# Substitutions in an antibody against an aspartate aminotransferase family protein

How can an antibody grip a surface where charged side chains sit among hydrophobic ones? Burying a charge costs water contacts that a polar partner must repay, while nonpolar patches need a close fit in shape. This site, spread over helices, loops and a strand, poses both problems. The target is an aspartate aminotransferase family protein from Actinomycetota, possibly a single domain of it.

Target sequence: MEQTLAVAAGAEEAIGRLDYVEMVRPRQLSVVTFRRIGWTPQEYQEWSESLLRAHFAFVTPTRHGEETVARFAIVNPRTTREDIVAILETMA

Starting antibody Fv: VH: QVQLVESGGGVVQPGRSLRLSCAASGFTFSDYNMHWVRQTPDRGLEWVAIISASGRFQFYADSVKGRFTISRDNYKNTLYLQMNSLRAEDTAVYFCARLNLRRKRGPYDNYWGQGTLVTVSS VL: DIQMTQSPSTLSASVGDRVTITCRASQSVNNFLAWYQQKPGKAPKLLIYKASNLYTGVPSRFSGSGSGTEFTLTISGLQPDDFVTYYCLQYNRRYTFGQGTKVEIK

Predicted complex (target, then binder):
């Protein structure tokens, strides 16, 4: 429980250090909503499909108003900070 | 000081395979994404592949996808490029590089090896 | 892959000249565009990142501009060491170099 909140806070911090992603809104518990700057919905779809082939299922495209954005839902206590960093690296 | 040293280049026939290595020193290798970039006199620089710091994710240029495999051994501080089904157009000098530009603030990376020559000819 | 078209392929100029090199992207790369300089037999050297930011230690005669699909490297007051090859690199989605521009002495 508390470990998933810590991983989510770490994800928010990691996003703040990168130049190609940004938070859409402040973190809401273990849910981190963010965008890849300049991506179209098709780019999110292709990215999401590549992550499913790599067996990362806790990150999905979602809606924020009319915009497609990305979301970490960090509910599995086995999800690590290294997993988050690796996924952000795929979006570069 | 950061040092990257490529090896494994040579002359091979089309259709054959070759494996390149890059020995890394002077930094914590497992913290950094790594690249292969190749160069010819007529086509200039061409990005080939990237591997994530952990080795979990790899991306390739379309020209090599399906034929080349980038990998790393973080215990040995070594980056690899396995090149299968080589073609004449794969003839190039191959560089190992650490090129991270994707931070809001520095430091930014500009580290290249000396390159190793791969010649694919009959 | 995003295509990068760099022009001109070769540019003749004299010491002291102001020269301009252009890169066009096949789709928007936002400001994720770098410029590299390469001397013969040497590894590339980073000049500009994020389209317009000068890398540490690079002389102020180098400047970059542009966003989206069109980008320009300008060298104001060419020096003898500047008669070498220049490449743009998009890094918005994966990585694509331009074809290069060789700056030659007239």
């Amino acid at each position: 429980m508390e470990q998933t909140l810590a991983v989510a806070a770490g994800a928010e911090e990691a996003i703040g250090r990168l130049d190609y992603v940004e938070m859409v809104r402040p973190r809401q518990l273990s849910v981190v909503t963010f965008r890849r700057i300049g991506w179209t919905p098709q780019e999110y779809q292709e990215w999401s499909e590549s992550l499913l082939r790599a067996h990362f299922a806790f990150v999905t495209p979602t809606r924020h108003g009319e915009e497609t954005v990305a979301r970490f839902a960090i509910v599995n206590p086995r999800t690590t900070r290294e997993d988050i960093v690796a996924i952000l690296e795929t979006m570069a | 000081q950061v040092q990257l040293v490529e090896s494994g280049g040579g002359v091979v026939q089309p259709g054959r395979s070759l494996r390149l290595s890059c020995a890394a020193s002077g930094f914590t290798f497992s913290d950094y994404n790594m690249h292969w970039v190749r160069q010819t006199p007529d086509r200039g620089l061409e990005w080939v592949a990237i591997i994530s710091a952990s080795g979990r994710f790899q991306f390739y240029a379309d020209s090599v996808k399906g034929r080349f495999t980038i990998s790393r051994d973080n215990y040995k501080n070594t980056l690899y490029l396995q090149m299968n089904s080589l073609r004449a157009e794969d003839t190039a000098v191959y560089f190992c590089a650490r090129l991270n530009l994707r931070r809001k603030r520095g430091p930014y990376d500009n580290y290249w090896g000396q390159g190793t020559l791969v010649t694919v000819s009959s | 892959d995003i295509q990068m078209t760099q022009s001109p392929s070769t540019l003749s100029a004299s010491v002291g000249d102001r020269v301009t090199i252009t890169c066009r992207a096949s789709q928007s790369v936002n400001n994720f565009l770098a410029w590299y300089q390469q001397k013969p037999g040497k590894a590339p050297k980073l000049l500009i990142y994020k389209a317009s930011n000068l890398y540490t230690g690079v002389p102020s005669r180098f400047s970059g501009s542009g966003s989206g699909t069109e980008f320009t490297l300008t060298i104001s007051g060419l020096q003898p060491d500047d008669f070498v090859t220049y490449y743009c690199l998009q890094y918005n989605r994966r990585y694509t170099f331009g074809q290069g521009t060789k700056v030659e002495i007239k």

All structures and binding outcomes here come from computer prediction, and none is measured experimentally. Numbering runs sequentially along each chain. Antibody residues are labelled heavy or light, and each trial is compared with the parent, the best design so far.

## Trial 1: heavy R56Y + light N92W

Q: What happens when two polar residues turn aromatic?

A: The variant ranks far lower than the parent. In the parent, heavy R56 in CDR-H2 rests on target F56 and forms a salt bridge with target D83, while light N92 in CDR-L3 hydrogen-bonds to target R36. Tyrosine lacks the charge, and tryptophan is much bulkier than asparagine. The variant cannot be placed reliably, so these explanations are inferences.

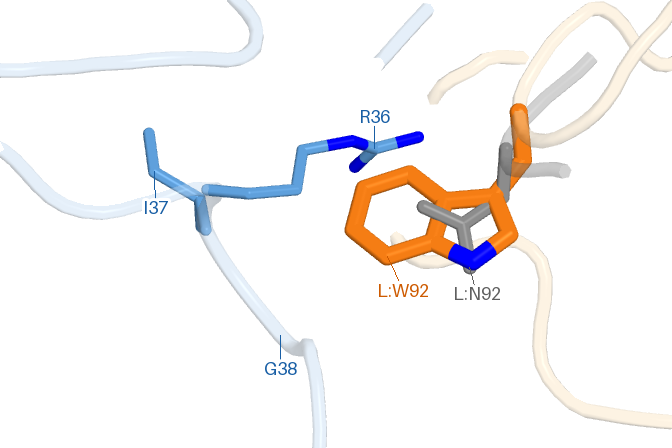
Light N92W beside target R36, I37 and G38, with the old side chain gray, the new one orange and target residues blue. Throughout, dashed lines are the polar contacts of just the one model drawn; only those that persist from model to model count as bonds in the text.

## Trial 2: heavy N33H + F57V + R102D + K104F

Q: How do changes across all three heavy loops fare?

A: They are predicted to impair binding severely, leaving no dependable pose. Parent heavy N33 only grazes target E89, but heavy F57 covers target F56, A86 and T90. Heavy R102 pairs with target D19, and heavy K104 lies along target G16 to D19. Aspartate may repel that acid, and valine offers less surface than phenylalanine.

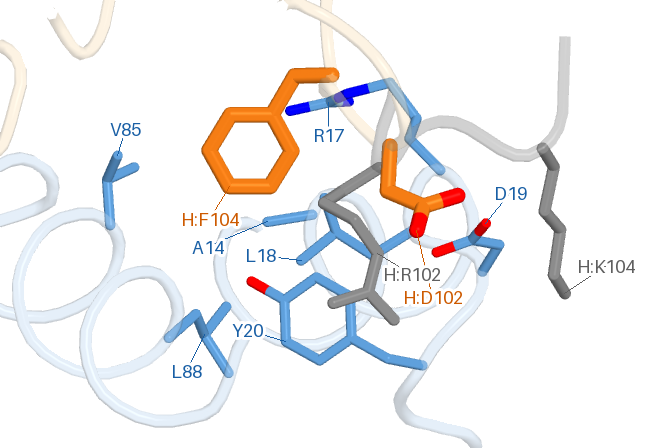
Heavy K104F + R102D, laid onto the parent's pose, near target R17, L18, D19 and Y20.

## Trial 3: heavy R102Y + R103W + light F32Y

Q: What do new aromatic side chains do around target D19?

A: This design scores far below the parent. Heavy R102 gives up the charge behind its salt bridge, and heavy R103, which only brushes target R17 and D19, becomes a large ring system. Light F32, against target D19 and Y20, gains a hydroxyl. Crowding is plausible, but the pose is too uncertain to show it.

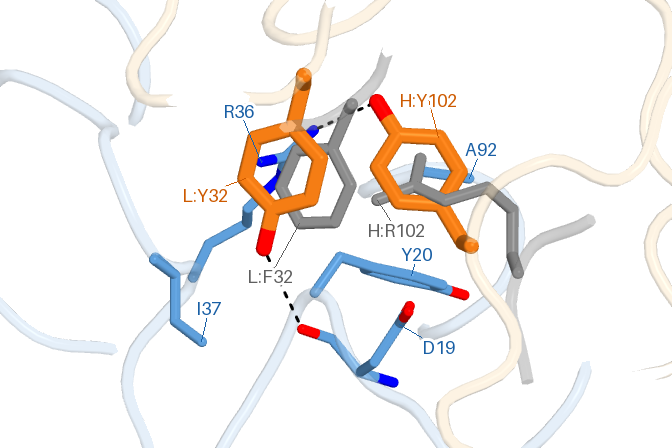
Heavy R102Y + light F32Y near target D19, Y20 and R36.

## Trial 4: heavy F57L + K104L

Q: Can leucine stand in at two contact positions?

A: The pair is predicted to be very harmful, and the placement is unreliable. Leucine lacks the flat face of heavy F57 and the reach and charge of heavy K104. The parent's hydrogen bond from heavy K104 to target R17 joins two backbones, but may still depend on how the side chain fits.

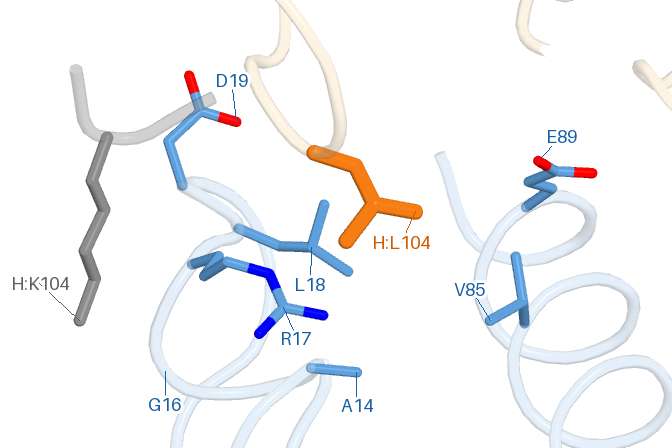
Heavy K104L, laid onto the parent's pose, beside target G16, R17, L18 and D19.

## Trial 5: heavy R103H + light N92I

Q: What follows from changing a marginal contact and a hydrogen-bonding one?

A: The result ranks lower, though less drastically than the preceding variants. Heavy R103 has little contact to lose, whereas isoleucine at light 92 cannot offer target R36 a side-chain hydrogen bond. That is a possible cause, with no trustworthy pose to confirm it.

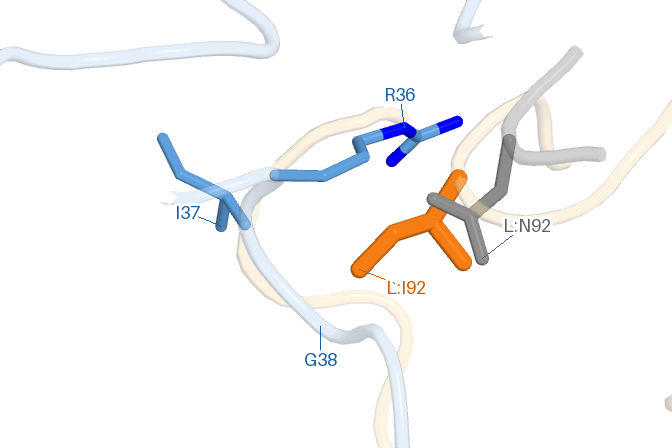
Light N92I beside target R36, I37 and G38.

## Trial 6: heavy R103Y + light N92S + R93S

Q: How does a tyrosine in CDR-H3 combine with two serines in CDR-L3?

A: Predicted binding is greatly impaired, and the binding mode is unresolved. Parent light R93 forms salt bridges with target E43 and E46. Serine supplies neither charge nor bulk there, and at light 92 it may be too short to hold target R36.

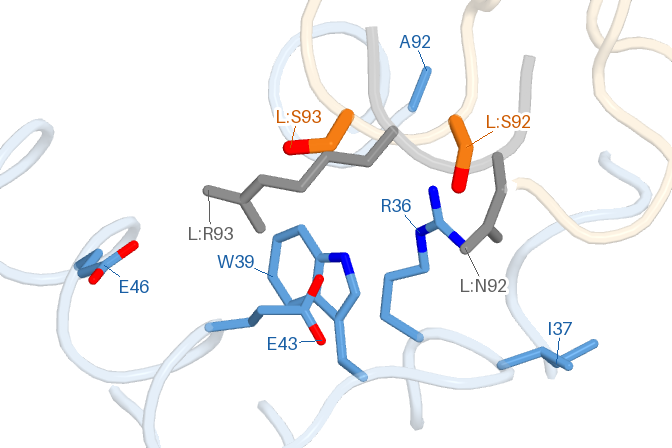
Light N92S + R93S near target R36, W39, E43 and E46.

## Trial 7: heavy F59D + K104Y + light N92S + R93K

Q: What if light 93 stays positive while three other contacts change?

A: The variant again scores far below the parent. Lysine could still pair with target E43 and E46, but a charge replaces the heavy F59 ring that leans on target T90, and the fit of heavy K104 and light N92 is altered too. Without a credible pose, the cause stays open.

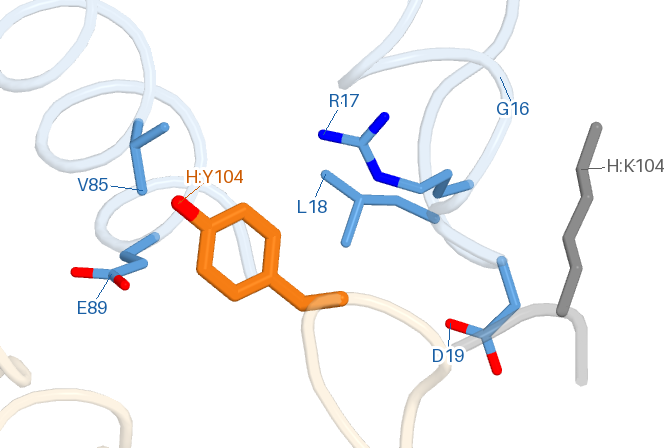
Heavy K104Y, laid onto the parent's pose, beside target G16, R17, L18 and D19.

## Trial 8: light F32R + N92Y

Q: What happens when one position loses a ring and another gains one?

A: The design ranks much lower and has no well-defined placement. Arginine at light 32 might pair with target D19, but it sacrifices the ring contact with target Y20 and could repel target R36. Tyrosine removes the compact amide of light N92. The starting design remains the parent.

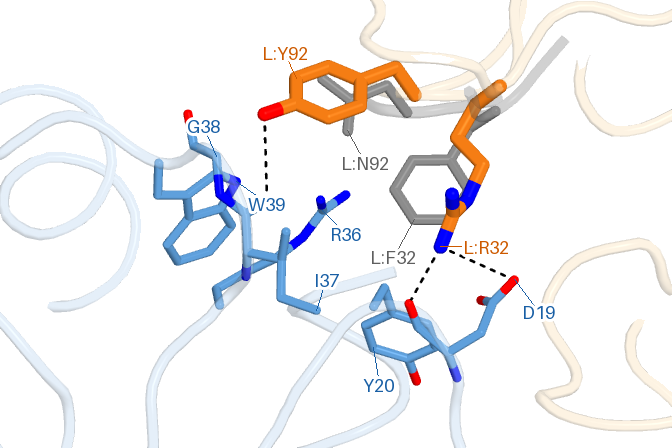
Light N92Y + F32R near target D19, Y20 and R36.

## Trial 9: heavy S52I + R102H

Q: What do isoleucine in CDR-H2 and histidine in CDR-H3 bring?

A: They are predicted to improve binding greatly, and both carry forward. Heavy S52 scarcely reaches target E89, whereas isoleucine settles against target A86 and E89. Heavy H102 trades the salt bridge to target D19 for a hydrogen bond, keeps contact with target Y20 and reaches target A92. Heavy F57 also gains target A54.

Arginine at heavy 102 sits close to the like-charged target R36. Largely neutral histidine may relieve that repulsion while still satisfying target D19, although neither substitution is tested alone.

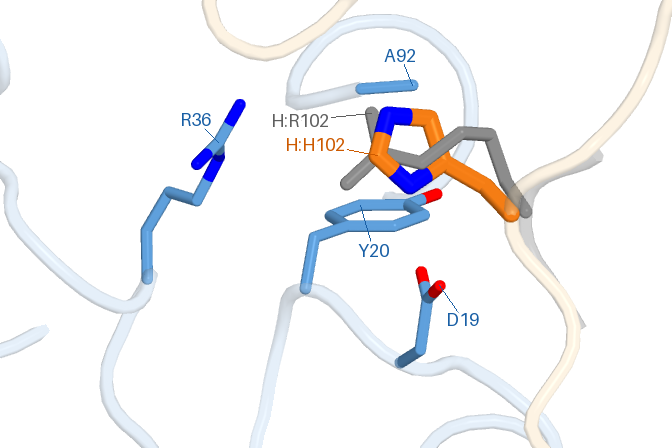
Heavy R102H among target D19, Y20, R36 and A92.

## Trial 10: heavy N33D + F57Y + H102R + light N30S

Q: How does arginine fare back at heavy 102, with three other substitutions?

A: The combination ranks far below the new parent, with an uncertain pose. Reversion may restore the repulsion from target R36, and heavy D33 puts an acid near target E89. Heavy Y57 adds a hydroxyl to a ring nestled among target S50, L51, A54, F56 and T90. Light N30 only skims target I37 and G38, so it seems a less likely cause.

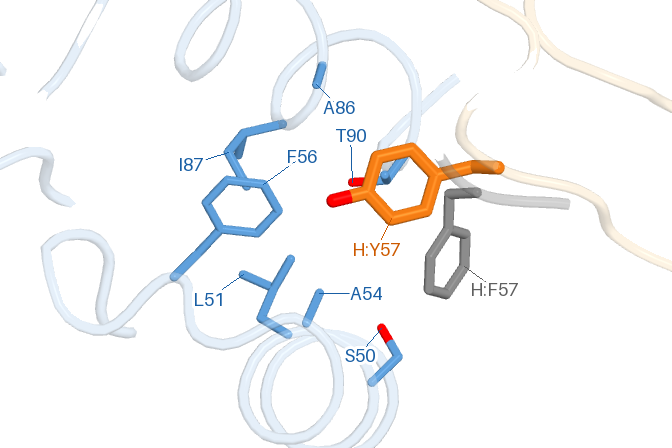
Heavy F57Y among target S50, L51, A54, F56 and T90.

## Trial 11: heavy N33I + R105N + G106E + D109E

Q: What comes of one substitution in CDR-H1 and three in CDR-H3?

A: The set scores above the parent and replaces it. Heavy I33 makes firm contact with target E89, which asparagine hardly reaches, and heavy A53 gains a backbone hydrogen bond to the same glutamate. Isoleucine may shelter its carbon stem while leaving the carboxylate available. The CDR-H3 positions make no lasting contact before or after, so contacts cannot explain any part they play.

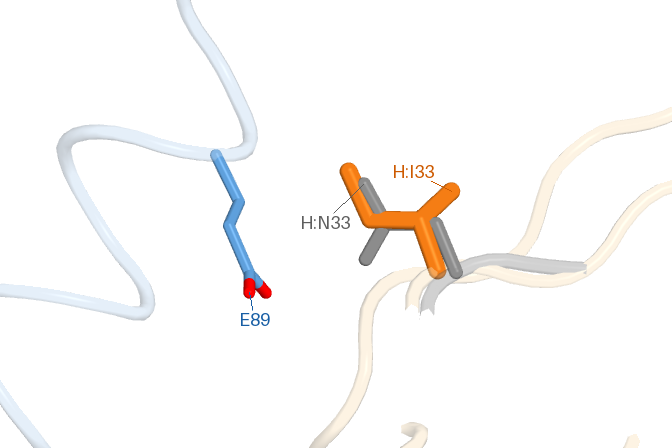
Heavy N33I beside target E89.

## Trial 12: heavy I52N + light F32Y + K50S

Q: What do three neutral polar side chains do here?

A: Together they are predicted to be very harmful, despite new hydrogen bonds from heavy N52 to target E89 and from light Y32 to the target D19 backbone. Heavy 52 loses contact with target F56 and A86, heavy A53 loses its bond to target E89, and light 50 in CDR-L2 loses its salt bridge to target D19. The gains apparently cannot repay those losses.

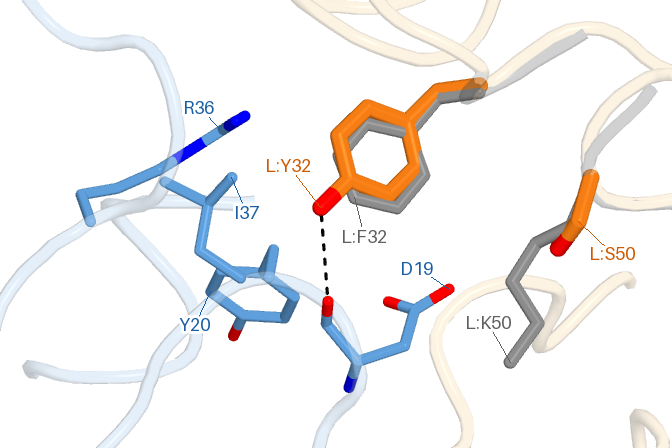
Light F32Y + K50S near target D19, Y20, R36 and I37.

## Trial 13: heavy L101S + N110D + light R93W

Q: How does tryptophan at light 93 fare alongside two CDR-H3 substitutions?

A: The variant ranks higher and becomes the parent. Light W93 gives up the salt bridges to target E43 and E46, but lies against both residues and reaches target W39 and W47. Its broad ring may bury enough surface to outweigh the lost charge.

Heavy S101 and D110 make no stable contact, yet could reshape their loop. Heavy H102 and K104 gain hydrogen bonds to the backbones of target D19 and G16, respectively, though heavy H102 leaves target A92 and light F32 leaves target D19. The credit cannot be divided.

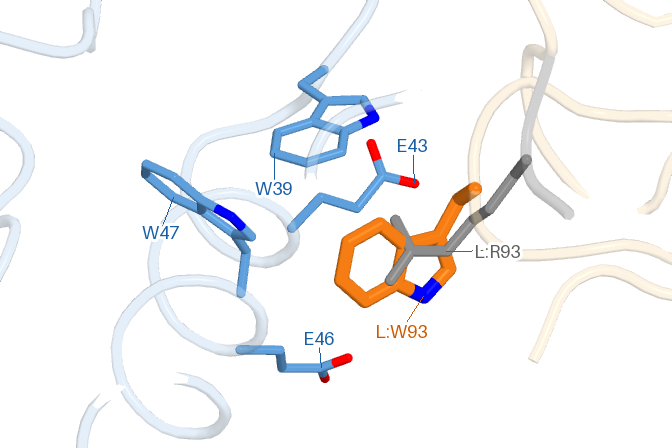
Light R93W among target W39, E43, E46 and W47.

## Trial 14: heavy I52L + light Q27Y

Q: What does a shifted methyl branch do, together with a tyrosine in CDR-L1?

A: The pair is predicted to impair binding. Heavy L52 keeps target A86, E89 and T90 but loses target F56. Light Q27 hydrogen-bonds to target E43, while tyrosine finds no steady partner. The bond from light Y95 to the target A92 backbone also disappears.

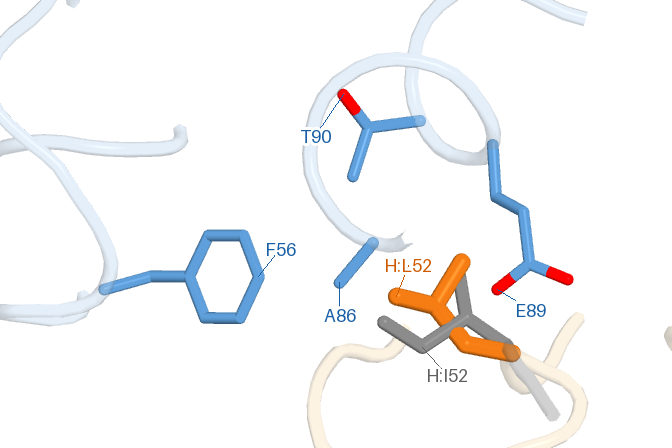
Heavy I52L near target F56, A86, E89 and T90.

## Trial 15: heavy A53Y + light Q27Y

Q: How does that light-chain substitution fare with a different partner?

A: This design also scores below the parent. Heavy Y53 keeps its backbone bond to target E89 and adds ring contact, but the light-chain bonds to target E43 and A92 vanish again. The repeated pattern points to light Q27Y, without isolating it.

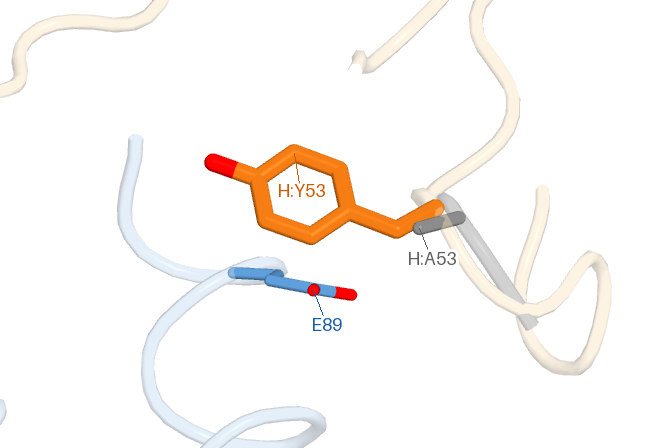
Heavy A53Y beside target E89.

## The resulting design

The best design comes from trial 13 and ranks far higher than the start, with a confidently predicted interface. It carries heavy N33I + S52I + L101S + R102H + R105N + G106E + D109E + N110D and light R93W.

Final sequences: VH: QVQLVESGGGVVQPGRSLRLSCAASGFTFSDYIMHWVRQTPDRGLEWVAIIIASGRFQFYADSVKGRFTISRDNYKNTLYLQMNSLRAEDTAVYFCARLNSHRKNEPYEDYWGQGTLVTVSS VL: DIQMTQSPSTLSASVGDRVTITCRASQSVNNFLAWYQQKPGKAPKLLIYKASNLYTGVPSRFSGSGSGTEFTLTISGLQPDDFVTYYCLQYNWRYTFGQGTKVEIK

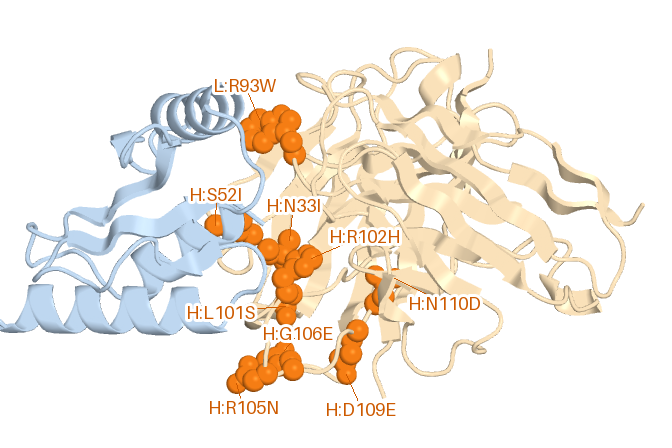
The whole final complex, with the target pale blue, the antibody pale orange and side chains that differ from the start as orange spheres.

## What this target wants from a binder

Around target F56, A86, E89 and T90, the predictions favor close nonpolar contact from heavy I33, I52 and F57, supported by the heavy A53 backbone bond to target E89 and the heavy R56 salt bridge to target D83.

Along target G16 to Y20, they favor a compact hydrogen-bonding ring at heavy 102, long lysines at heavy 104 and light 50, and phenylalanine at light 32. Near target R36 to W47, they favor amides at light 92 and 27 and a broad aromatic at light 93.

They argue against like charges near target R36, D19 or E89, and against trading a close fit or a salt bridge merely for another hydrogen bond. Every variant that replaces heavy F57, heavy K104 or light N92 ranks lower. Since substitutions always come in groups, each single-position preference remains an inference.